# Mutating a nanobody against a Nocardia DUF5753 domain-containing protein

Target sequence: MTYTQWQEMCATGLAPLQRSLITEEARDRLNRTWQPDIIIGLLQTEAYARAILSACIAVLDLPNDLEETVSARMERQRLLDEDGRSFRFLIGEAALWRTVGTPAVMAEQLERLHDATANPRVSLGIVPLAAEYRAPANGFVIQDSRVVSTETVGGEIVSDQPADIALHEKTFEILENQAVYDAKAKDLIGKVRAFHLTR

Starting nanobody (VHH) sequence: QVQLVESGGGLVQPRGSLRLSCAASGFTFSTYLMSWYRQAPGKEREMVSTITAKYGITNYSDSVKGRFTISRDNAKNTVYLHMNSLKPEDTAVYYCNAGGSGGGPWGQGTQVTVSS

Computed backbone of the complex, before any changes:
């Protein structure tokens, strides 16, 4: 298990990190991602990504390479179209409600999210706000059964320890069992999108 | 390419039992949540049960809870639905699905008919 501070990892900006994620994510065929309160990066619109990455640069006092960083995040999404890959995404309902950028940015983002499962490589589940609390779960990414990555305020935690991987896999399955899919997920997305459009 | 082949359906009397099977191929079965859905004549396809990949966490619709049991055999790439105490309301075509999506692809399904 390693913890790396953001200042060390991003000393020359966020864009090198975004580009390294392209390489790292290309190594594995199955991506399992849980995000409780933000839209998963591979599903972000450019406007949503810009708002998130701008906030990260500001909060962390990083070199401002926003345009290059946004471009790299959008390029990263090409992985969704590569044969032999599978993406299993779980998002907390809170991510639909929490404003990133503006209501218009959120409405556009939710429209993309509504259509995400048109891609046969993408599974999208939404854990409802009313779901019983069954697992303590910060956001994380599991790549195959090889490595787990977690972002904190201060930095990134990466573990290849079998016990850590197993615990994250179990936690993912608990959340997966609580999630709604397909028509129920699309109805929920549409409801929240309508809220943003009228607020 | 994902392929899902359901079997084990048939005609059964009320309070009878059946065991459905779904053979899967074209993906890494052992890492996917598996589901059973059913569609009665004139109704929307509905979720019946789910089972997660490694830890086998199950969920059931209220209408089948306590009567149906989902299980899986990752070595055989197969998911099962053990149906007990069958009712006429359980009459439907039963389908399995991978990944919890409830979207396609769908196989032909297997017909379960509970006759009075």
């Amino acid at each position: 298990m390693t913890y790396t501070q953001w200042q060390e990892m991003c000393a020359t900006g966020l864009a090198p990190l975004q580009r390294s994620l392209i390489t790292e994510e290309a190594r594995d065929r199955l991506n399992r991602t849980w995000q409780p309160d933000i839209i998963i990066g591979l599903l972000q619109t450019e406007a949503y990504a810009r708002a998130i990455l701008s906030a990260c640069i500001a909060v962390l006092d990083l070199p401002n390479d926003l345009e290059e960083t946004v471009s790299a995040r959008m390029e990263r999404q090409r992985l969704l179209d590569e044969d032999g890959r599978s993406f299993r995404f779980l998002i907390g309902e809170a991510a639909l409600w929490r404003t990133v950028g503006t209501p218009a940015v959120m409405a556009e983002q939710l429209e993309r999210l509504h259509d995400a499962t048109a891609n046969p490589r993408v599974s999208l589940g939404i854990v409802p706000l009313a779901a019983e609390y069954r697992a303590p779960a910060n956001g994380f990414v599991i790549q195959d059964s090889r490595v787990v990555s977690t972002e904190t305020v201060g930095g990134e935690i990466v573990s290849d320890q079998p016990a850590d991987i197993a615990l994250h896999e179990k936690t993912f399955e608990i959340l997966e069992n609580q999630a709604v899919y397909d028509a129920k997920a699309k109805d929920l997305i549409g409801k929240v999108r309508a809220f943003h459009l009228t607020r | 390419q994902v392929q899902l082949v359901e079997s084990g359906g048939g005609l059964v009397q009320p309070r009878g039992s059946l065991r459905l099977s779904c053979a899967a191929s074209g993906f890494t079965f052992s890492t996917y949540l598996m589901s059973w859905y059913r569609q009665a004549p004139g109704k929307e396809r509905e979720m019946v049960s789910t089972i997660t990949a490694k830890y086998g966490i199950t969920n059931y619709s209220d209408s089948v809870k306590g009567r149906f049991t989902i299980s899986r055999d990752n070595a055989k790439n197969t998911v099962y639905l053990h149906m007990n105490s069958l009712k006429p309301e359980d009459t439907a075509v039963y389908y399995c699905n991978a990944g919890g999506s409830g979207g396609g692809p769908w196989g032909q399904g297997t017909q379960v008919t509970v006759s009075s």

The site on the DUF5753 protein centered on a helical stretch bearing Ala166, Glu169, Lys170, Glu173, Ile174, Glu176 and Asn177. The nanobody's CDR2 lay along it, while CDR1 reached target Arg88 and CDR3 reached target Ser123 and Asp182. Numbering is sequential along each chain, with no antibody scheme.

However plausible, all structures and binding effects here were computed, not measured. Each candidate carried two nanobody mutations and was compared with the template, the best design up to that point.

## Y55A and I57Y

In CDR2, Tyr55 hydrogen-bonded to the backbone of target Ala166 and lay against Glu169, Lys170 and Glu173. Ile57 touched target Glu173, Ile174 and Asn177. The variant was predicted to perform worse than the template. It had no reliable pose, perhaps because alanine left a gap or the new tyrosine crowded the helix.

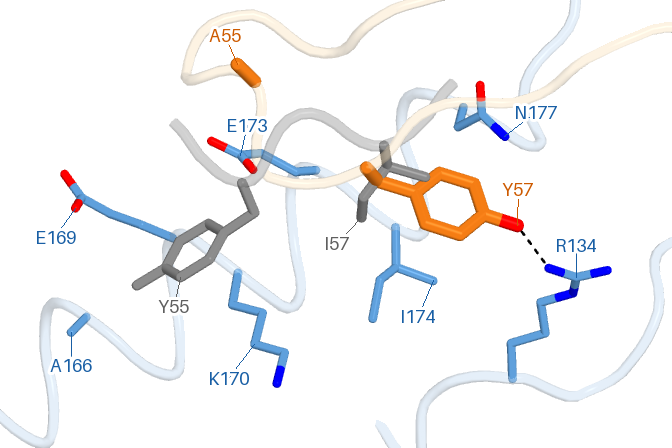
Y55A and I57Y near target Lys170, Glu173 and Ile174, with old side chains gray, new ones orange and target residues blue. Each close-up shows one of several predicted models, with close polar atoms joined by dashes; the discussion ignores those that don't recur across predictions.

## Y32H and T52N

Tyr32 in CDR1 hydrogen-bonded to target Ser86 and rested on Arg88, while Thr52 in CDR2 hydrogen-bonded to target Glu173. These mutations were expected to weaken binding. The placement became uncertain; both new residues can form hydrogen bonds, but possibly not with the geometry needed.

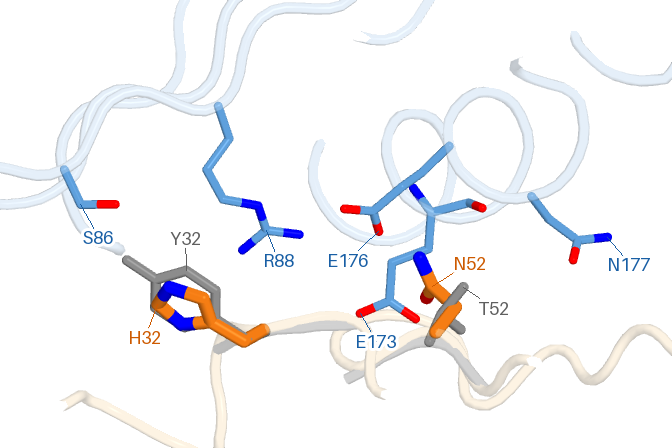
Y32H and T52N, overlaid on the template's pose, near target Ser86, Arg88 and Glu173.

## A53K and K54N

In CDR2, Ala53 grazed target Glu173, and Lys54 formed a salt bridge with target Glu169. Bearing these substitutions, the nanobody was predicted to bind less strongly. No dependable pose emerged. Moving the positive charge one position along may have sacrificed the salt bridge.

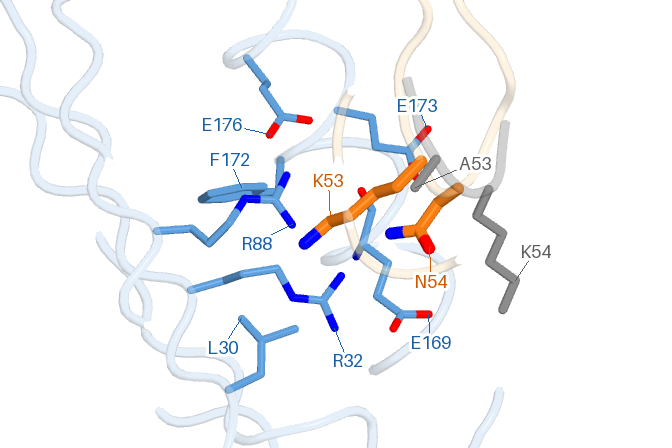
A53K and K54N, overlaid on the template's pose, near target Glu169 and Glu173.

## Y55D and G102M

Tyr55 lay on the target helix, and the backbone of Gly102 in CDR3 hydrogen-bonded to target Asp182. The modelled variant did worse than the template. Its position was unresolved, though aspartate would plausibly be repelled by target Glu169 and Glu173.

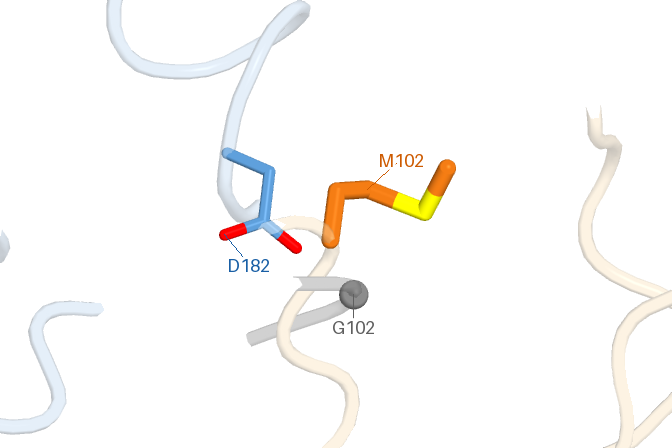
G102M, overlaid on the template's pose, beside target Asp182.

## L33Y and G102Y

Leu33 in CDR1 rested on target Glu176, and Gly102 bonded to target Asp182. The pair was expected to leave binding about as it was, so the template stayed. Tyr33 still touched Glu176, and Tyr102 kept the backbone bond while leaning on Asp182. Both rings apparently fitted without net benefit.

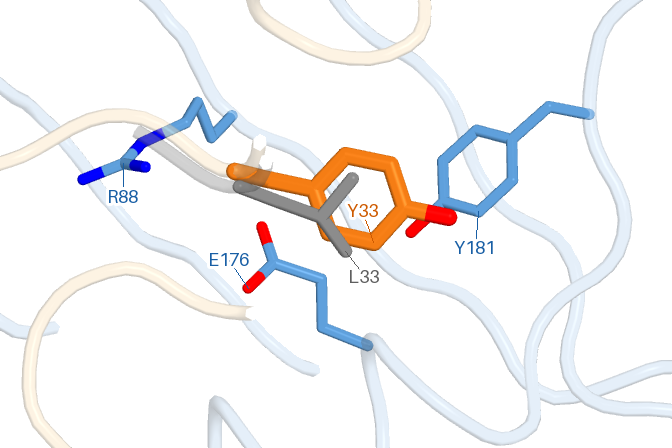
L33Y near target Arg88, Glu176 and Tyr181.

## A53P and Y55G

Ala53 scarcely met target Glu173, whereas Tyr55 spanned two turns of that helix. With these substitutions, predicted binding was weaker. The model could not place the nanobody with confidence. Glycine removed the ring, and proline may have distorted CDR2.

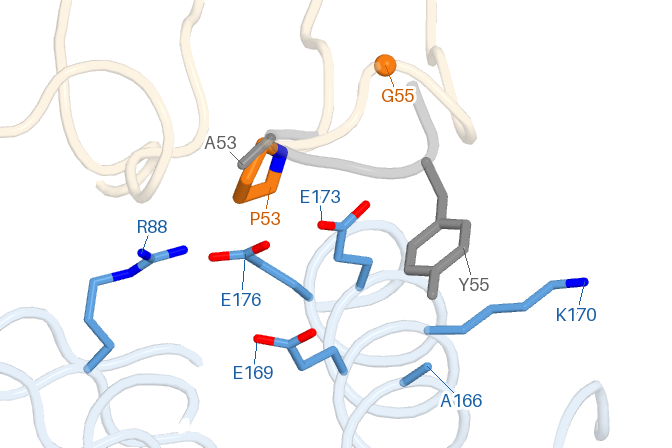
A53P and Y55G, overlaid on the template's pose, near target Ala166, Lys170 and Glu173.

## Y32K and T58F

Tyr32 contacted target Ser86 and Arg88, and Thr58 in CDR2 brushed target Asn177. The variant was computed to fare worse than the template. Its pose was uncertain, although lysine beside the positive Arg88 was a plausible liability.

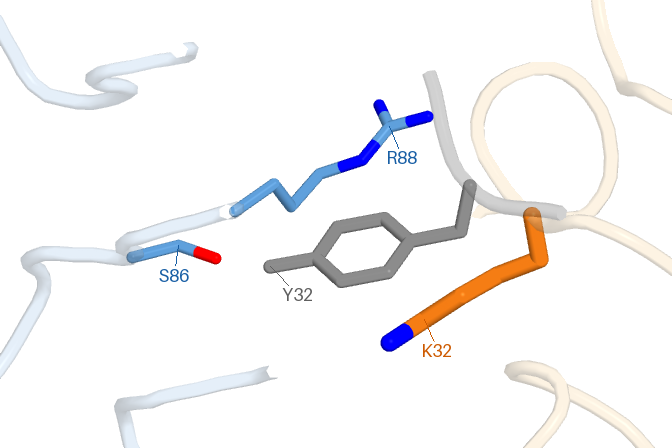
Y32K near target Ser86 and Arg88.

## N59T and G103K

Asn59 in CDR2 and Gly103 in CDR3 only skimmed target Asn177 and Asp182, respectively. These mutations were expected to leave binding roughly unchanged and were not kept. Thr59 hydrogen-bonded to Asn177 and Lys103 to the backbone of target Thr117. Nanobody Gly99 lost its bond to target Ser123, perhaps offsetting the gains.

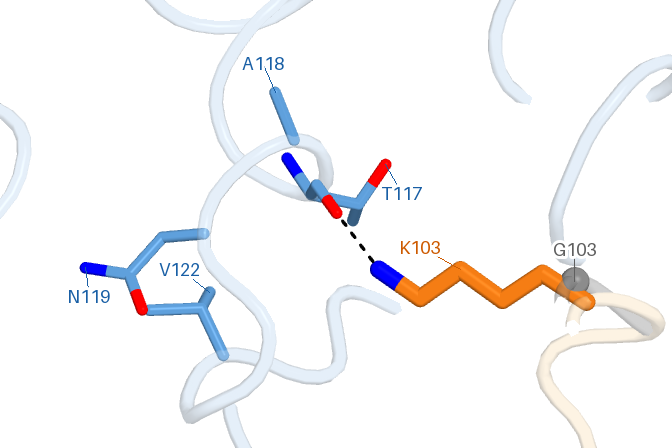
G103K near target Thr117, Ala118 and Asn119.

## G100P and G102S

In CDR3, Gly100 made only glancing contact with target Tyr181 and Asp182, while Gly102 held Asp182 through its backbone. Bearing both substitutions, the nanobody was predicted to bind more strongly, and it became the template.

Pro100 settled against Tyr181, and Ser102 added a side-chain hydrogen bond to Asp182 while keeping the backbone one. Nanobody Thr50 and Thr52 gained contact with target Asn177, while Tyr32 and Gly99 lost their bonds to target Ser86 and Ser123. Proline suits aromatic faces and may have stiffened this glycine-rich loop, but its effect could not be separated from serine's.

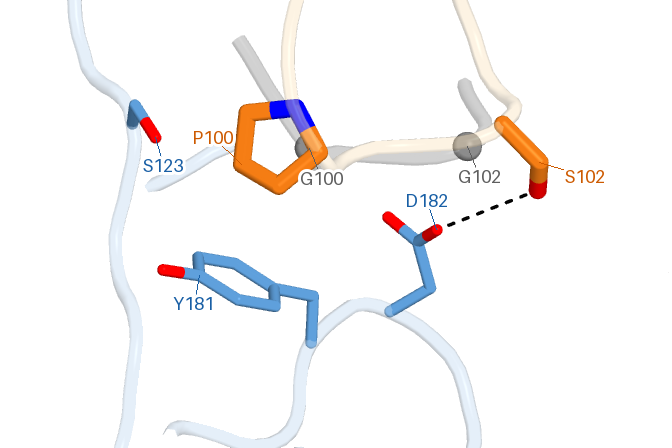
G100P and G102S near target Ser123, Tyr181 and Asp182.

## L33Q and Y55R

Leu33 touched target Glu176, and Tyr55 covered target Glu169, Lys170 and Glu173. The variant was predicted to perform far worse than the template. No credible pose was found. Despite the nearby glutamates, arginine may have been a poor substitute for a ring lying against Lys170.

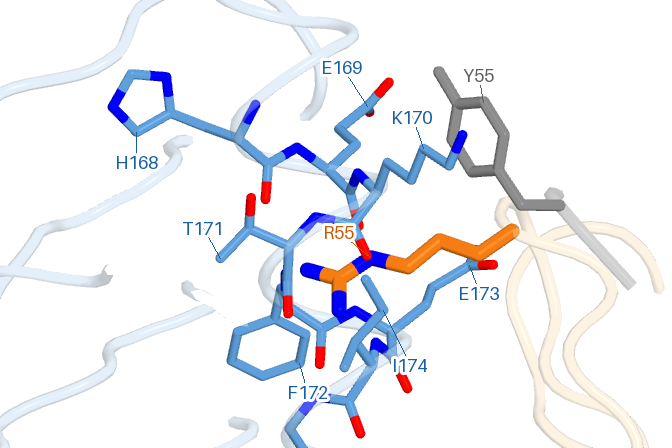
Y55R, overlaid on the template's pose, near target Glu169, Lys170 and Glu173.

## T31D and G103N

In this template, Thr31 of CDR1 hydrogen-bonded to target Arg88 through both backbone and side chain, and Gly103 had no stable contact. The mutations were expected to improve binding greatly, and both were carried into a new template.

Asp31 kept only the backbone bond, and Asn103 bonded to the backbone of target Thr117. Nanobody Thr50 and Thr52 lost contact with target Asn177, and Ser101 lost a bond to target Asp182. A negative charge near Arg88 may have helped, though no salt bridge appeared. The contacts did not explain so large a gain.

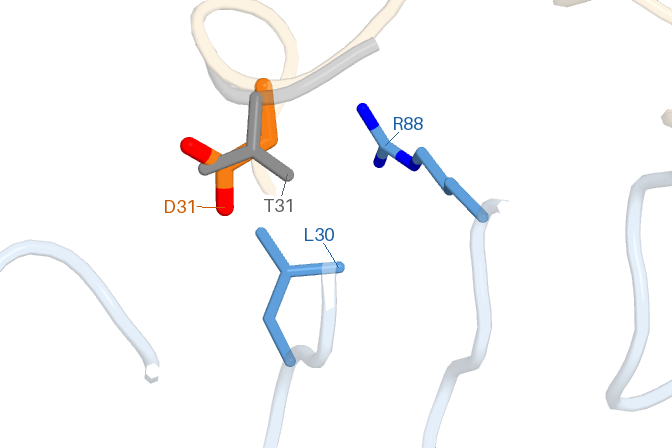
T31D near target Leu30 and Arg88.

## Y55V and T58G

Tyr55 still bonded to the backbone of target Ala166, and Thr58 hardly touched target Asn177. With these substitutions, the nanobody was predicted to bind much less strongly. Val55 retained target Lys170 and Glu173 but lost Ala166 and Glu169, probably for lack of reach. Gly58 remained marginal, though it may have loosened the backbone.

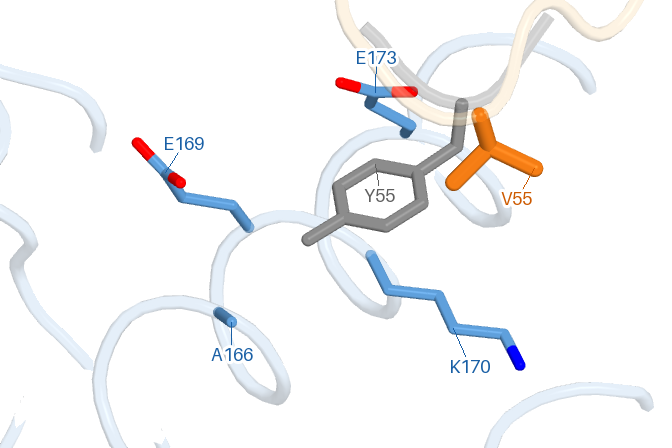
Y55V near target Ala166, Glu169, Lys170 and Glu173.

## N59D and P100T

Asn59 brushed target Asn177, while Pro100 now nestled among target Ser123, Glu176 and Tyr181. The modelled variant fell far below the template. Asp59 stayed peripheral, and Thr100 kept only Tyr181. Nanobody Asn103 lost its bond to target Thr117, although Thr50, Thr52 and Ile57 gained contacts with Asn177. CDR3 may have shifted without proline, or the added acid may have been unwelcome near an acidic helix.

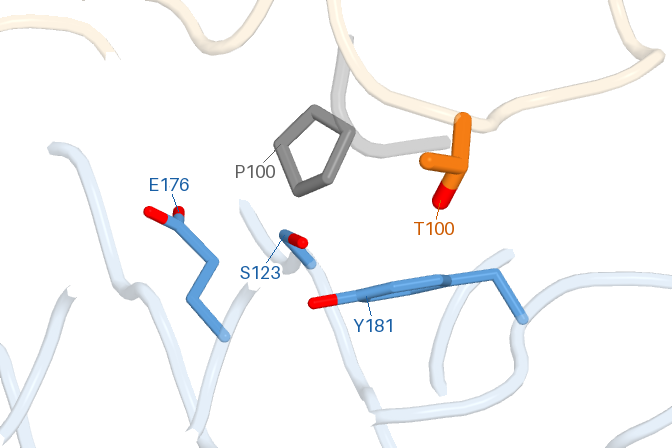
P100T near target Ser123, Glu176 and Tyr181.

## Y55F and P100G

Tyr55 offered its hydroxyl to target Ala166, and Pro100 sat against target Ser123, Glu176 and Tyr181. These mutations were expected to weaken binding. Phe55 preserved the helix packing but lost the Ala166 bond, and Gly100 barely reached the target. New hydrogen bonds from nanobody Tyr32, Tyr37 and Gly99 did not compensate. The missing hydroxyl, a looser CDR3 or both could have been responsible.

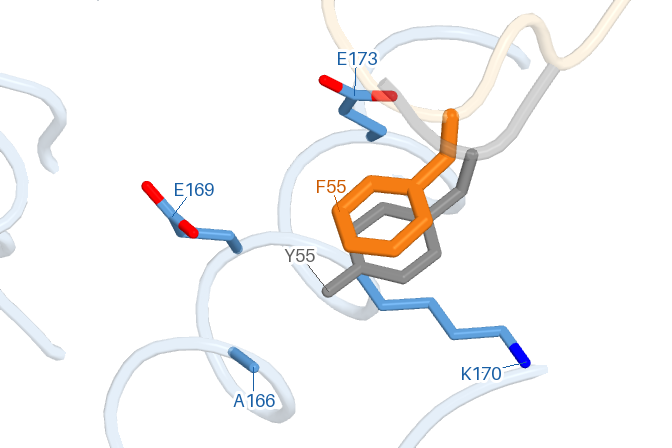
Y55F near target Ala166, Glu169, Lys170 and Glu173.

## Y55Q and N103H

Tyr55 and Asn103 bonded to the backbones of target Ala166 and Thr117, respectively. Bearing these substitutions, the nanobody was computed to bind less strongly. His103 kept its bond and added contact with target Pro120, and nanobody Tyr32 regained target Ser86. Gln55 lost Ala166 and Glu169, making it the likelier cause.

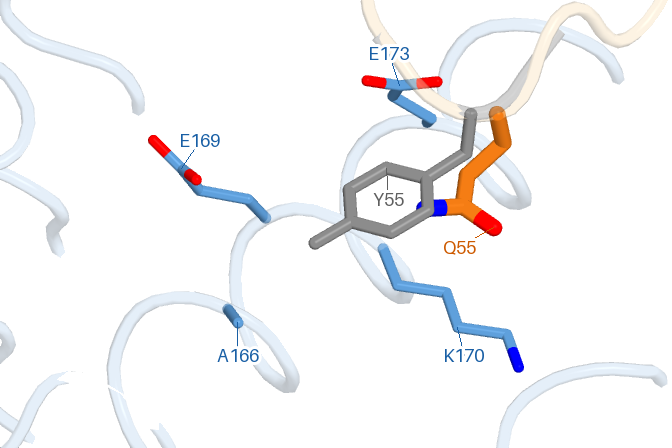
Y55Q near target Ala166, Glu169, Lys170 and Glu173.

## T52V and A53Y

Thr52 hydrogen-bonded to target Glu173 and packed against it, while Ala53 lay at that residue's edge. The variant was predicted to perform far worse than the template. Its placement was unreliable. Valine has threonine's shape without the hydroxyl, and tyrosine may have been too large for position 53.

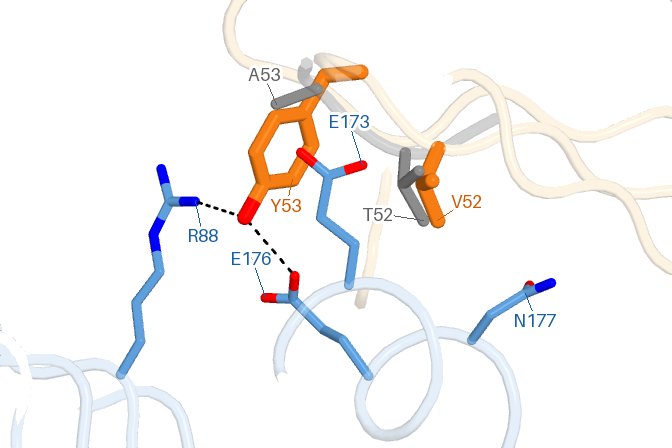
T52V and A53Y near target Arg88, Glu173 and Glu176.

## Y55K and P100A

Tyr55 lay across the target helix, and Pro100 met target Ser123, Glu176 and Tyr181. The pair was expected to weaken binding severely. No trustworthy pose remained, possibly because two well-fitted rings were removed at once.

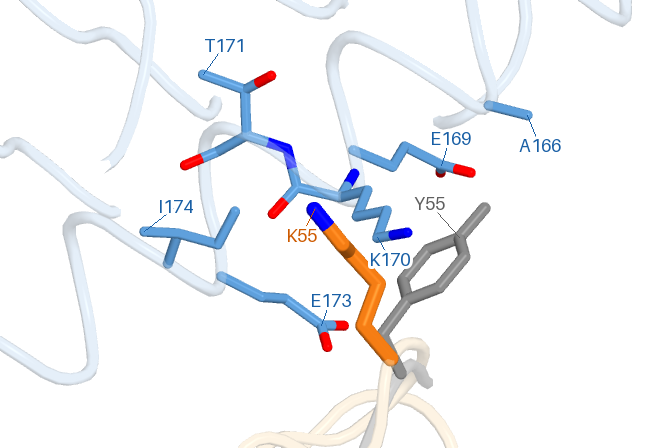
Y55K, overlaid on the template's pose, near target Glu169, Lys170 and Glu173.

## N59D and P100R

Asn59 lay just within reach of target Asn177, and Pro100 occupied its niche beside target Tyr181. With these substitutions, predicted binding was much weaker. Asp59 again stayed peripheral, and Arg100 retained Tyr181 but lost target Ser123 and Glu176. Nanobody Asn103 gained a bond to the backbone of target Ala118. Losing proline's fit was a plausible cause, but both N59D candidates fell sharply, so the aspartate remained suspect too.

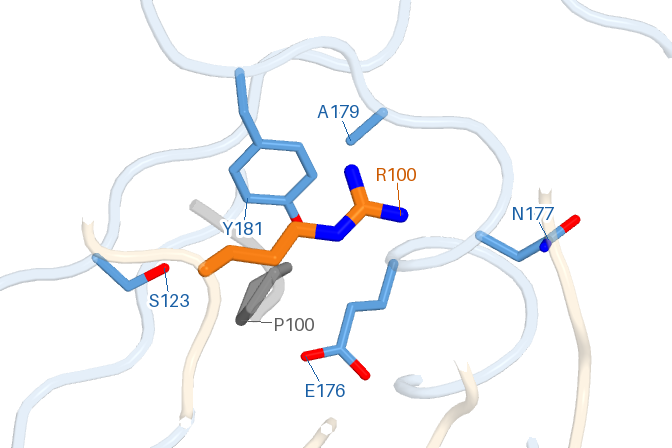
P100R near target Ser123, Glu176 and Tyr181.

## The final design

The best design carried T31D, G100P, G102S and G103N. It was predicted to bind far better than the starting nanobody, with moderate confidence in the modelled interface.

Final sequence: QVQLVESGGGLVQPRGSLRLSCAASGFTFSDYLMSWYRQAPGKEREMVSTITAKYGITNYSDSVKGRFTISRDNAKNTVYLHMNSLKPEDTAVYYCNAGPSSNGPWGQGTQVTVSS

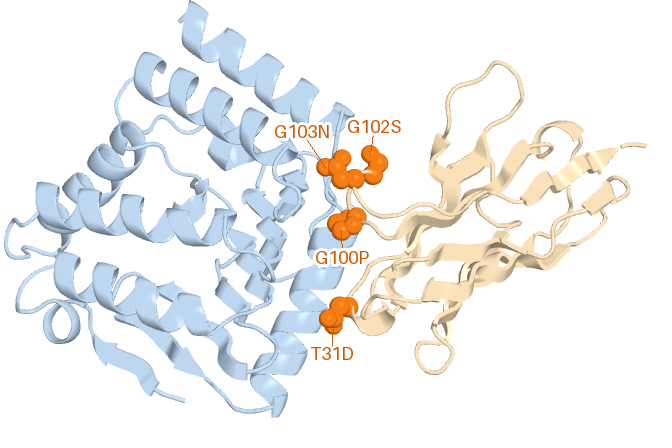
The final complex, with the target pale blue, the nanobody pale orange and the changed side chains as orange spheres.

## What this target wants

The predictions favored an intact CDR2 along the target helix: Thr52 offering a hydroxyl to Glu173, a small Ala53, Lys54 pairing with Glu169, and Ile57 against Ile174 and Asn177. Nanobody Tyr55 both covered the helix and reached the backbone of target Ala166, and every candidate replacing it lost ground.

In CDR3, they favored Pro100 against target Tyr181, Ser102 bonding to target Asp182, and a hydrogen-bonding residue such as Asn103 toward target Thr117. In CDR1, they favored Asp31 near target Arg88, with leucine or tyrosine at position 33 against target Glu176.

The models argued against replacing nanobody Tyr32, Thr52, Tyr55 or Pro100, enlarging Ala53, or placing aspartate at position 59. Because all mutations came in pairs, each single-position preference remained an inference.